Minibinder variants against a bacterial monooxygenase

The binder covers a surface of a bacterial monooxygenase where helices lie beside a β-sheet, presenting a mix of hydrophobic and charged side chains. All structures and binding outcomes here are computed predictions; none is measured.

Target sequence: MALTVNLYYTGKNGSAQQFAKEMIDQGVVAAIKAEPGNLKYDYFIPYDDPETLLLIDSWADQASLDAHHASPMMKQLAELREKYDLHMRVERYVSDDRGDDVDEQFIRK

Starting binder, 76 residues: PTFKSMAEVIAYLRAREREVVALAERELGMDLGPLRTRALDDGDADILLEMTRRLFPDAYRFARKEGLLQILIIII

Backbone model:
């Protein structure tokens, strides 16, 4: 069962967006997306709050997410979070994969 | 227990997941069960880390030494 973790990073003076840029520039995001079981690793900015960075972090199962958390890159990620003085809020979800055809009626080609 | 990696810490805590969830509910009034939306501010994170320090001191010390205490918050 897929798991999604929403991580809200709040910084100051643009630090959350600088963190995201450095994560991308150092190839950390690309490396995470290449990990077995990664389904999504995307950054978003709330329209009316530019000091907050939302990460949508989805994994195929708990084992894939646990392997990610055990990986050596987590030290680099922790160091970057400290460098930019980010404060974190966490939300956790499980996929609803019931195959509801109602959603198909709203999808345009 | 002595830990050599975060993988060992994670496996240890996963094996005790029901215990962690039950203690968080009883001691802190926190529902750590799956599918629950939570906001963790600095106070909530400190309380959860203190629970981990008391109940799983070797896991706490290892993660602290590695600079990875935030991972414990997410795992739990």
């Amino acid at each position: 069962m897929a798991l999604t973790v929403n991580l809200y990073y709040t910084g100051k003076n643009g630090s959350a967006q600088q963190f995201a840029k450095e994560m991308i520039d150092q190839g950390v995001v690309a490396a995470i997306k290449a990990e077995p079981g990664n389904l999504k690793y995307d950054y978003f900015i709330p329209y009316d709050d530019p000091e907050t960075l939302l990460l949508i972090d989805s994994w195929a199962d708990q084992a894939s997410l646990d392997a990610h958390h055990a990986s050596p890159m987590m030290k680099q990620l922790a160091e970057l979070r400290e460098k930019y003085d980010l404060h974190m809020r966490v939300e956790r979800y499980v996929s609803d994969d019931r195959g509801d055809d109602v959603d198909e009626q709203f999808i345009r080609k | 227990p002595t830990f050599k990696s975060m993988a060992e810490v994670i496996a240890y805590l996963r094996a005790r997941e029901r215990e962690v969830v039950a203690l968080a509910e009883r001691e802190l009034g926190m529902d750590l069960g799956p599918l629950r939306t939570r906001a963790l501010d600095d106070g909530d994170a400190d309380i959860l880390l203190e629970m981990t320090r008391r109940l799983f001191p070797d896991a706490y010390r290892f993660a602290r030494k590695e600079g990875l205490l935030q991972i414990l918050i997410i795992i739990i």

Each mutant is made from and compared with the parent, the best design so far. Edits are always in the binder and carry forward only when a mutant becomes the parent.

1. Valine goes in place of Met6 and tyrosine in place of Ile10, in the first helix. Ile10 rests against target Asp66, His69 and Ala70, while Met6 grazes the last two. The pair is predicted to impair binding. The binder cannot be placed reliably, perhaps because tyrosine crowds the target helix.

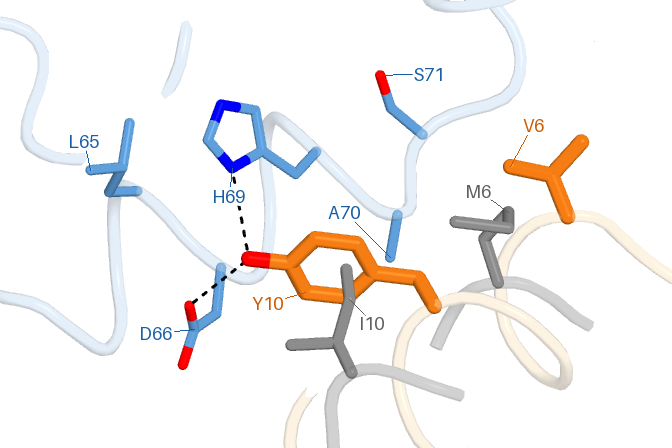
Tyrosine in place of Ile10 and valine in place of Met6, with old side chains gray, new ones orange and target residues, including Asp66, His69 and Ala70, blue. Dashes in these pictures mark polar contacts in a single prediction; some don't hold up in repeat predictions, and the text doesn't count them.

2. The binder's strand takes tyrosine in place of Arg38, which only brushes target Val90. The edit is expected to enhance affinity greatly, and this mutant becomes the parent. Tyr38 lies against target Arg92 and pairs with it backbone to backbone, while binder Arg36 gains a backbone hydrogen bond to the same residue. A neutral ring probably suits this arginine better than another positive charge.

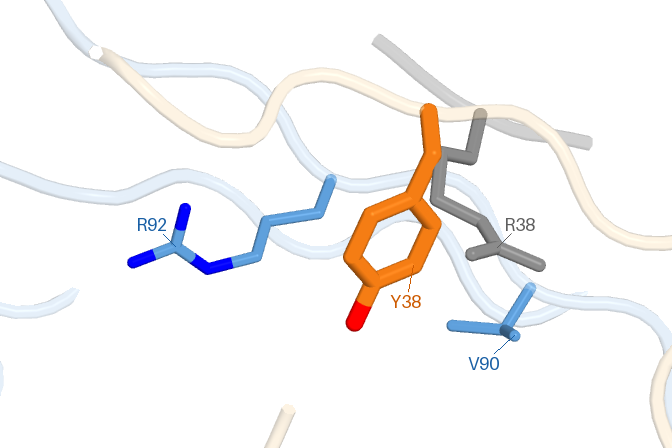
Tyrosine in place of Arg38 near target Val90 and Arg92, with the old binder overlaid on the new pose.

3. This mutant has lysine in place of Leu40, which pairs with and leans on target Val90, and valine in place of Ile74, which meets target His69 and Met88 from the fourth helix. Binding is predicted to be severely impaired. Lys40 keeps only the backbone bond, Val74 loses Met88, and binder Gln70 stops packing against target Arg81. Thinner hydrophobic packing is a likely cause.

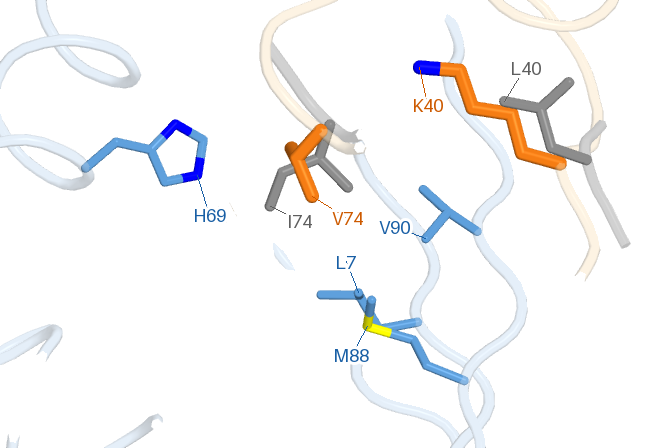
Valine in place of Ile74 and lysine in place of Leu40, near target His69, Met88 and Val90.

4. Arginine stands in place of Leu35, a loop residue touching target Met1 and Val94, with a backbone hydrogen bond to target Arg92. Expected affinity is about the same, and the parent stays. All these contacts persist, suggesting that arginine's long stem can substitute for leucine.

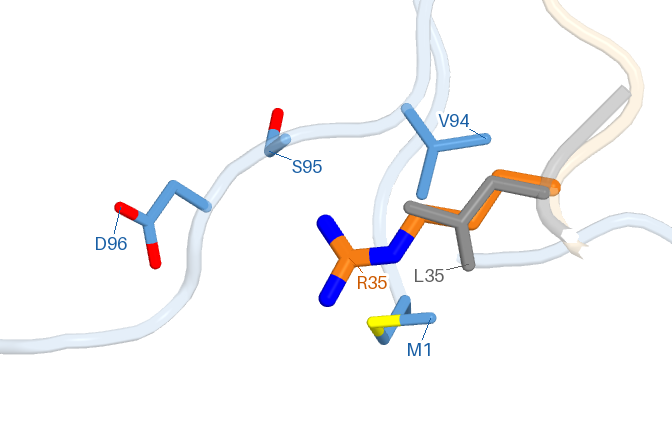
Arginine in place of Leu35, near target Met1 and Val94.

5. The first helix takes histidine in place of Met6, which skims target His69, and leucine in place of Arg14, which touches target Gln62 and forms a salt bridge with target Asp66. Together they are predicted to destabilize the complex badly. No dependable binding position emerges, plausibly because leucine cannot supply the bridge.

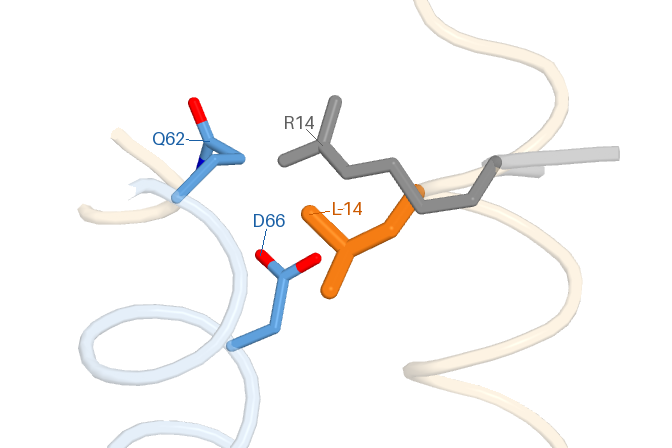
Leucine in place of Arg14, overlaid on the parent's pose near target Gln62 and Asp66.

6. Glutamine goes in place of Asp42, which grazes target His87 and Met88, and glutamate in place of Gln70, which touches target Met88 and hydrogen-bonds to target Arg81. Predicted binding is essentially unchanged, so neither is kept. Gln42 bonds to the Met88 backbone, while Glu70 forms a salt bridge with Arg81 but leaves Met88. Gains and losses may cancel.

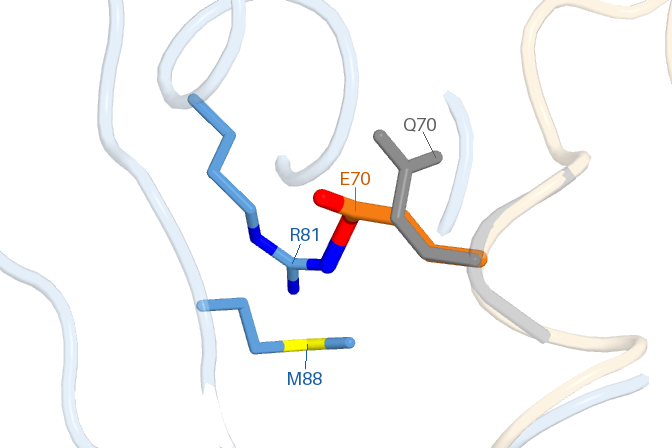
Glutamate in place of Gln70, near target Arg81 and Met88.

7. The edits are tryptophan in place of Ala7, which scarcely reaches target Ala70, and aspartate in place of Glu66, the third helix's salt-bridge partner for target Lys75. They are expected to reduce affinity sharply. Trp7 meets target Ala67 and Ala70, but the bridge disappears, probably because aspartate is too short. Binder Leu68 also loses Lys75, and binder Leu35 its bond to target Arg92.

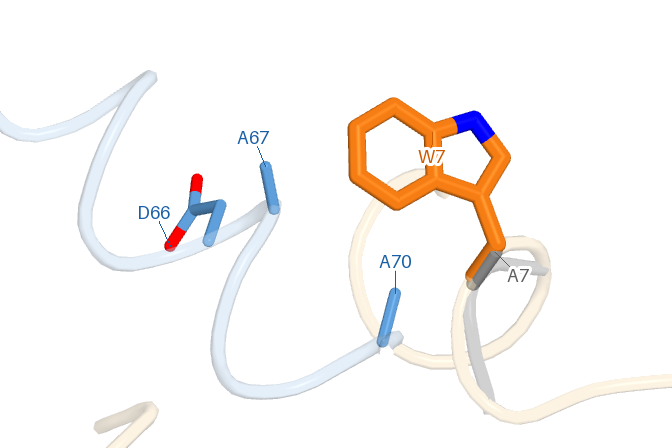
Tryptophan in place of Ala7, near target Asp66, Ala67 and Ala70.

8. This mutant carries arginine in place of Leu55, a second-helix residue without lasting target contact, and aspartate in place of Gln70, which touches target Arg81 and Met88. It is predicted to improve binding and becomes the parent. Asp70 forms a salt bridge with Arg81 while retaining Met88, and binder Ala39 gains target Glu91. The charge pair may help, though Arg55, still off the interface, could act indirectly.

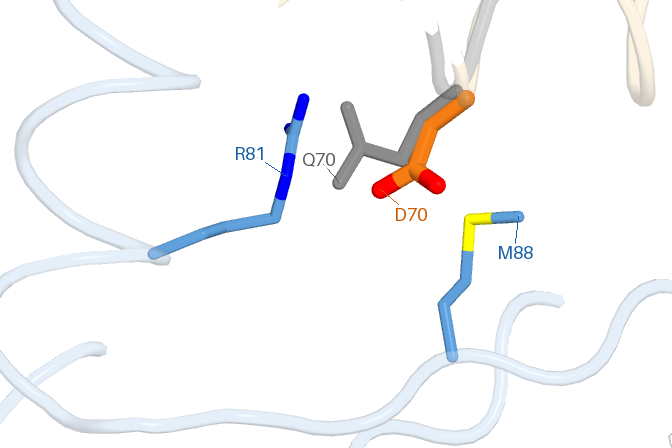
Aspartate in place of Gln70, near target Arg81 and Met88.

9. The strand takes tyrosine in place of Ala39, which sits against target Glu91. This is predicted to destabilize the complex greatly. Tyr39 still touches Glu91, so the contacts leave the result unexplained; a large ring may fit poorly beside the paired strands.

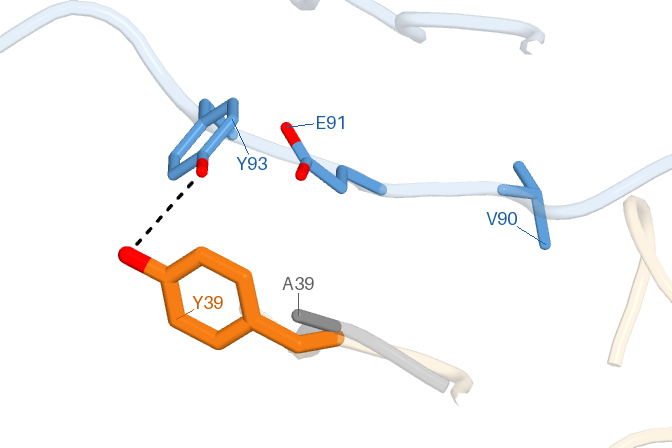
Tyrosine in place of Ala39, near target Val90, Glu91 and Tyr93.

10. Aspartate goes in place of Arg36, which hydrogen-bonds to target Gln62 and lies near the like-charged target Arg92, and tyrosine in place of Glu66, which bridges to target Lys75. Much reduced affinity is expected. Asp36 gains a salt bridge with Arg92 but loses Gln62, Tyr66 hardly reaches Lys75, and binder Leu35 leaves target Val94. These losses apparently outweigh the new charge pair.

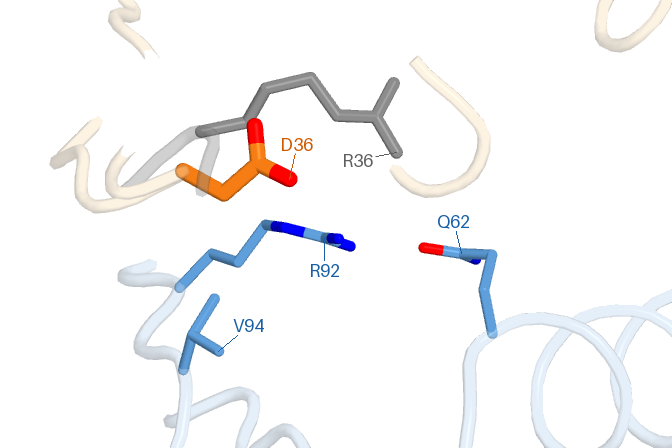
Aspartate in place of Arg36, near target Gln62, Arg92 and Val94.

11. The strand receives isoleucine in place of Ala39, beside target Glu91, and valine in place of Leu40, the backbone partner of target Val90. The combination is predicted to impair binding heavily. Ile39 touches target Arg89 and Glu91, but Val40 loses the backbone bond and only skims the target strand. Adjacent β-branched residues may disturb the pairing here.

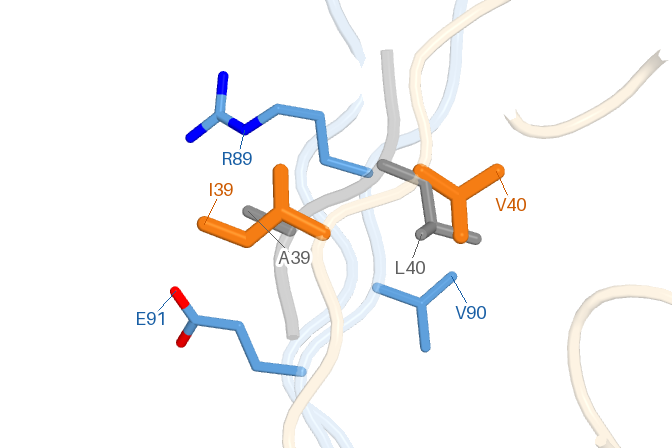
Isoleucine in place of Ala39 and valine in place of Leu40 near target Arg89, Val90 and Glu91, with the old binder overlaid on the new pose.

12. The fourth helix takes threonine in place of Ile71, which nestles against target His69 and Met74. The edit is expected to reduce affinity. Both contacts remain, though binder Arg14 loses target Gln62. A smaller, polar side chain probably fills this greasy spot less well.

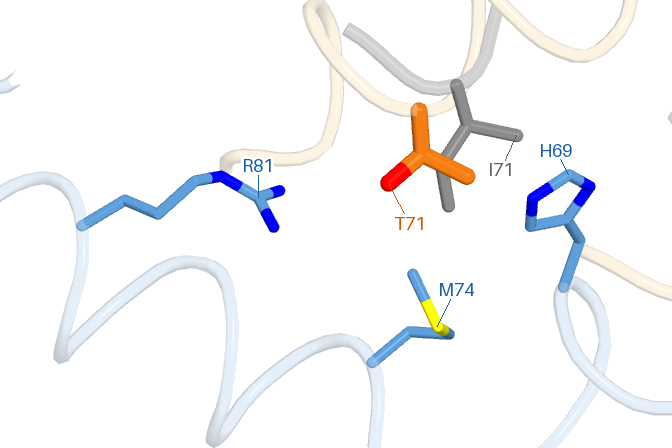
Threonine in place of Ile71, near target His69, Met74 and Arg81.

13. Threonine stands in place of Arg14, partner of target Gln62 and Asp66, and phenylalanine in place of Ile71, neighbor of target His69 and Met74. The complex is predicted to be strongly destabilized. Thr14 loses the salt bridge, and Phe71 trades His69 for target Leu77, Arg81 and Met88. Nearby packing shifts, with binder Leu40 losing its packing against target Val90. Either the missing charge or the added bulk could be responsible.

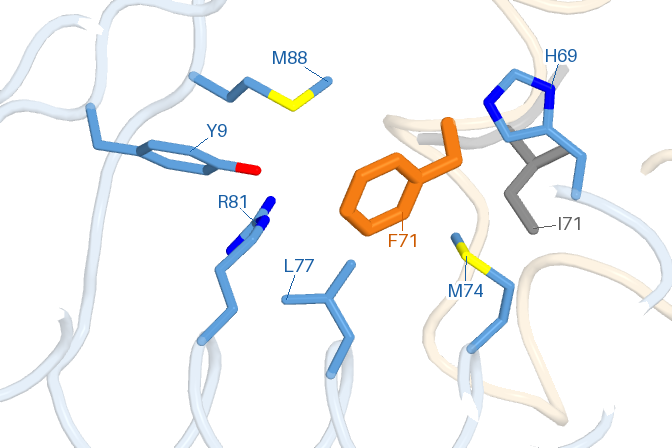
Phenylalanine in place of Ile71, near target His69, Met74, Leu77, Arg81 and Met88.

14. Glutamine goes in place of Asp70, which contacts target Arg81 and Met88, and phenylalanine in place of Ile74, which contacts target Leu7, His69 and Met88. The pair is predicted to stabilize the complex, giving a new parent. Phe74 leaves Met88 but adds target Val5 and Val90, while Gln70 touches Arg81 without a salt bridge. The ring's reach across the hydrophobic sheet plausibly outweighs the losses, which include binder Ala39 leaving target Glu91 and binder Ile75 leaving His69.

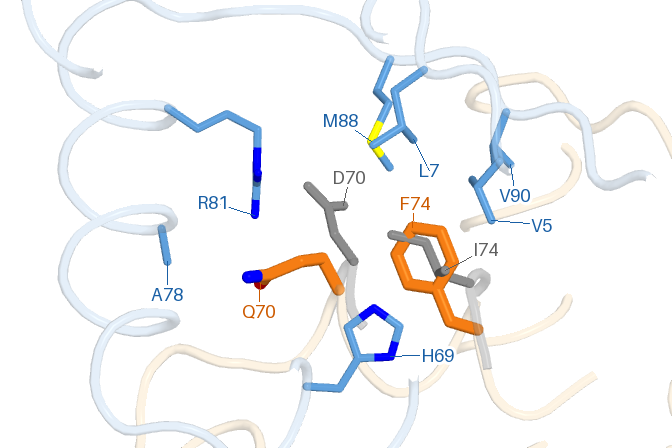
Phenylalanine in place of Ile74 and glutamine in place of Asp70, near target Val5, Leu7, His69, Arg81 and Val90.

15. This mutant has phenylalanine in place of Ile10, which meets target Asp66, His69 and Ala70, and leucine in place of Ile71, which meets target His69 and Met74. Impaired binding is predicted. Leu71 keeps its partners, but Phe10 holds only His69, and binder Phe74 loses target Val90. An aromatic ring may fit position 10 poorly.

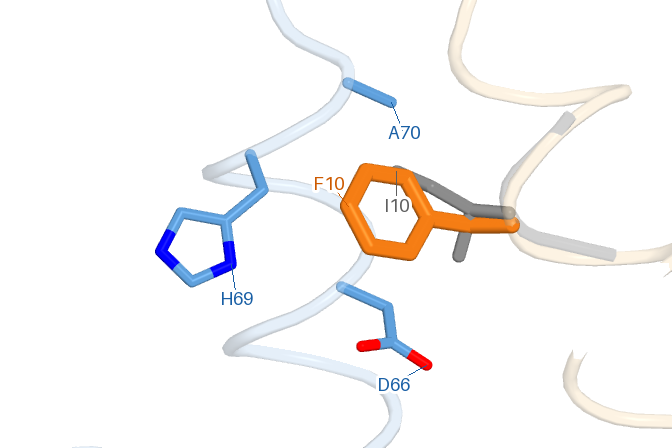
Phenylalanine in place of Ile10, near target Asp66, His69 and Ala70.

16. Lysine goes in place of Tyr38, which lies along target Arg92 and pairs with its backbone. This is expected to reduce affinity steeply. Both contacts survive, but the lysine brings a positive charge close to Arg92, so repulsion and loss of the ring are likely causes.

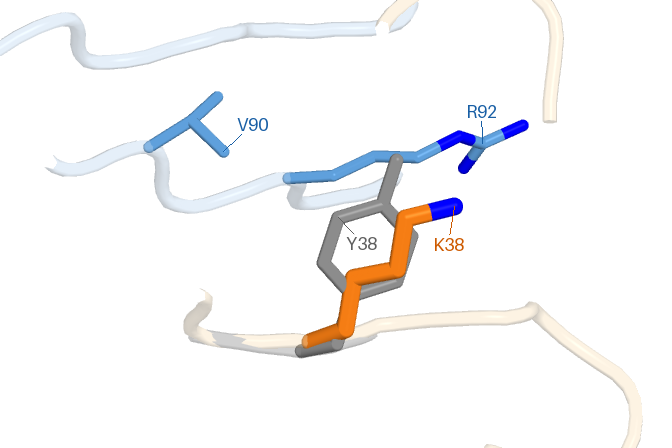
Lysine in place of Tyr38, near target Val90 and Arg92.

17. The edits are glycine in place of Tyr38, partner of target Arg92, and leucine in place of Asp42, which hydrogen-bonds to target His87 and the target's Met88 backbone. They are predicted to impair binding severely. Gly38 keeps only the backbone pairing, Leu42 touches His87 without either hydrogen bond, and binder Leu40 stops leaning on target Val90. Both ends of the strand probably loosen.

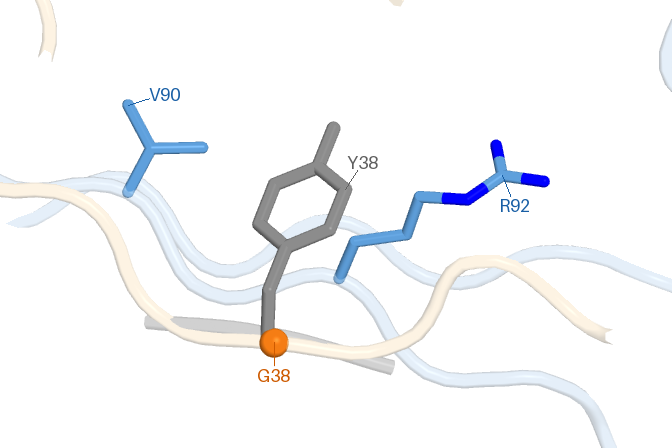
Glycine in place of Tyr38, near target Val90 and Arg92.

18. The second helix takes glutamate in place of Asp42, which bonds to target His87 and Met88, and glutamine in place of Ala45, which has no consistent target contact. The edits are expected to enhance affinity and are kept. Glu42 bonds to and rests against His87, while Gln45 takes over the bond to the Met88 backbone. The longer side chains may usefully share the work.

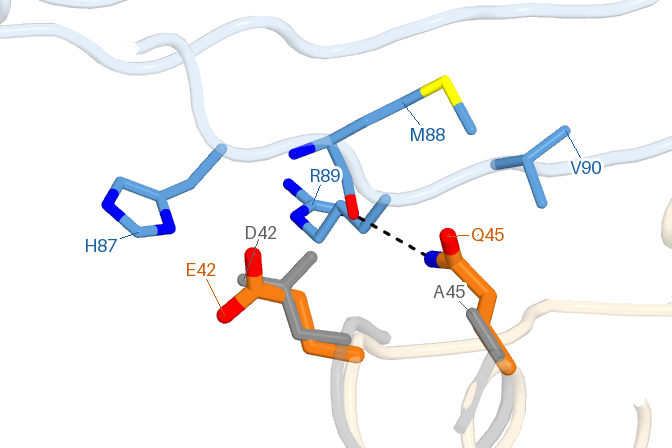
Glutamate in place of Asp42 and glutamine in place of Ala45, near target His87 and Met88.

Mutant 18 is the best design overall, with a confidently modelled interface and greatly improved predicted binding over the start. It differs by Tyr38, Glu42, Gln45, Arg55 and Phe74.

Final binder: PTFKSMAEVIAYLRAREREVVALAERELGMDLGPLRTYALDEGDQDILLEMTRRRFPDAYRFARKEGLLQILIFII

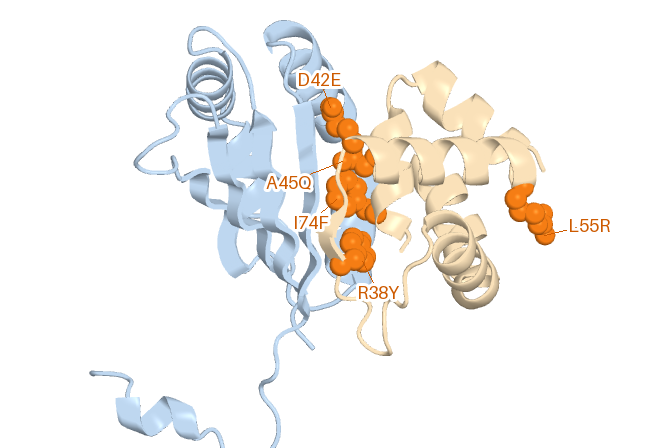
The final complex, with the target pale blue, the binder pale orange and side chains that differ from the start as orange spheres.

Along the target's sheet, the predictions favor a binder strand paired with target Val90 and Arg92. The clearest preferences are tyrosine at binder position 38 and small alanine at 39. Combined edits also support leucine at 40 and long hydrogen-bonding side chains at 42 and 45, facing target His87 and Met88.

Around target His69, they favor isoleucine at binder positions 10 and 71, with phenylalanine at 74 reaching the sheet. Salt bridges flank this patch, from binder Arg14 to target Asp66 and from binder Glu66 to target Lys75. Of these positions, only 71 is tested alone. Binder position 35 accepts leucine or arginine, and 70 appears to tolerate an amide or an acid. The predictions disfavor positive charge at 38, bulk at 39 or 10, a small polar residue at 71, and combinations that break the strand pairing or either flanking salt bridge.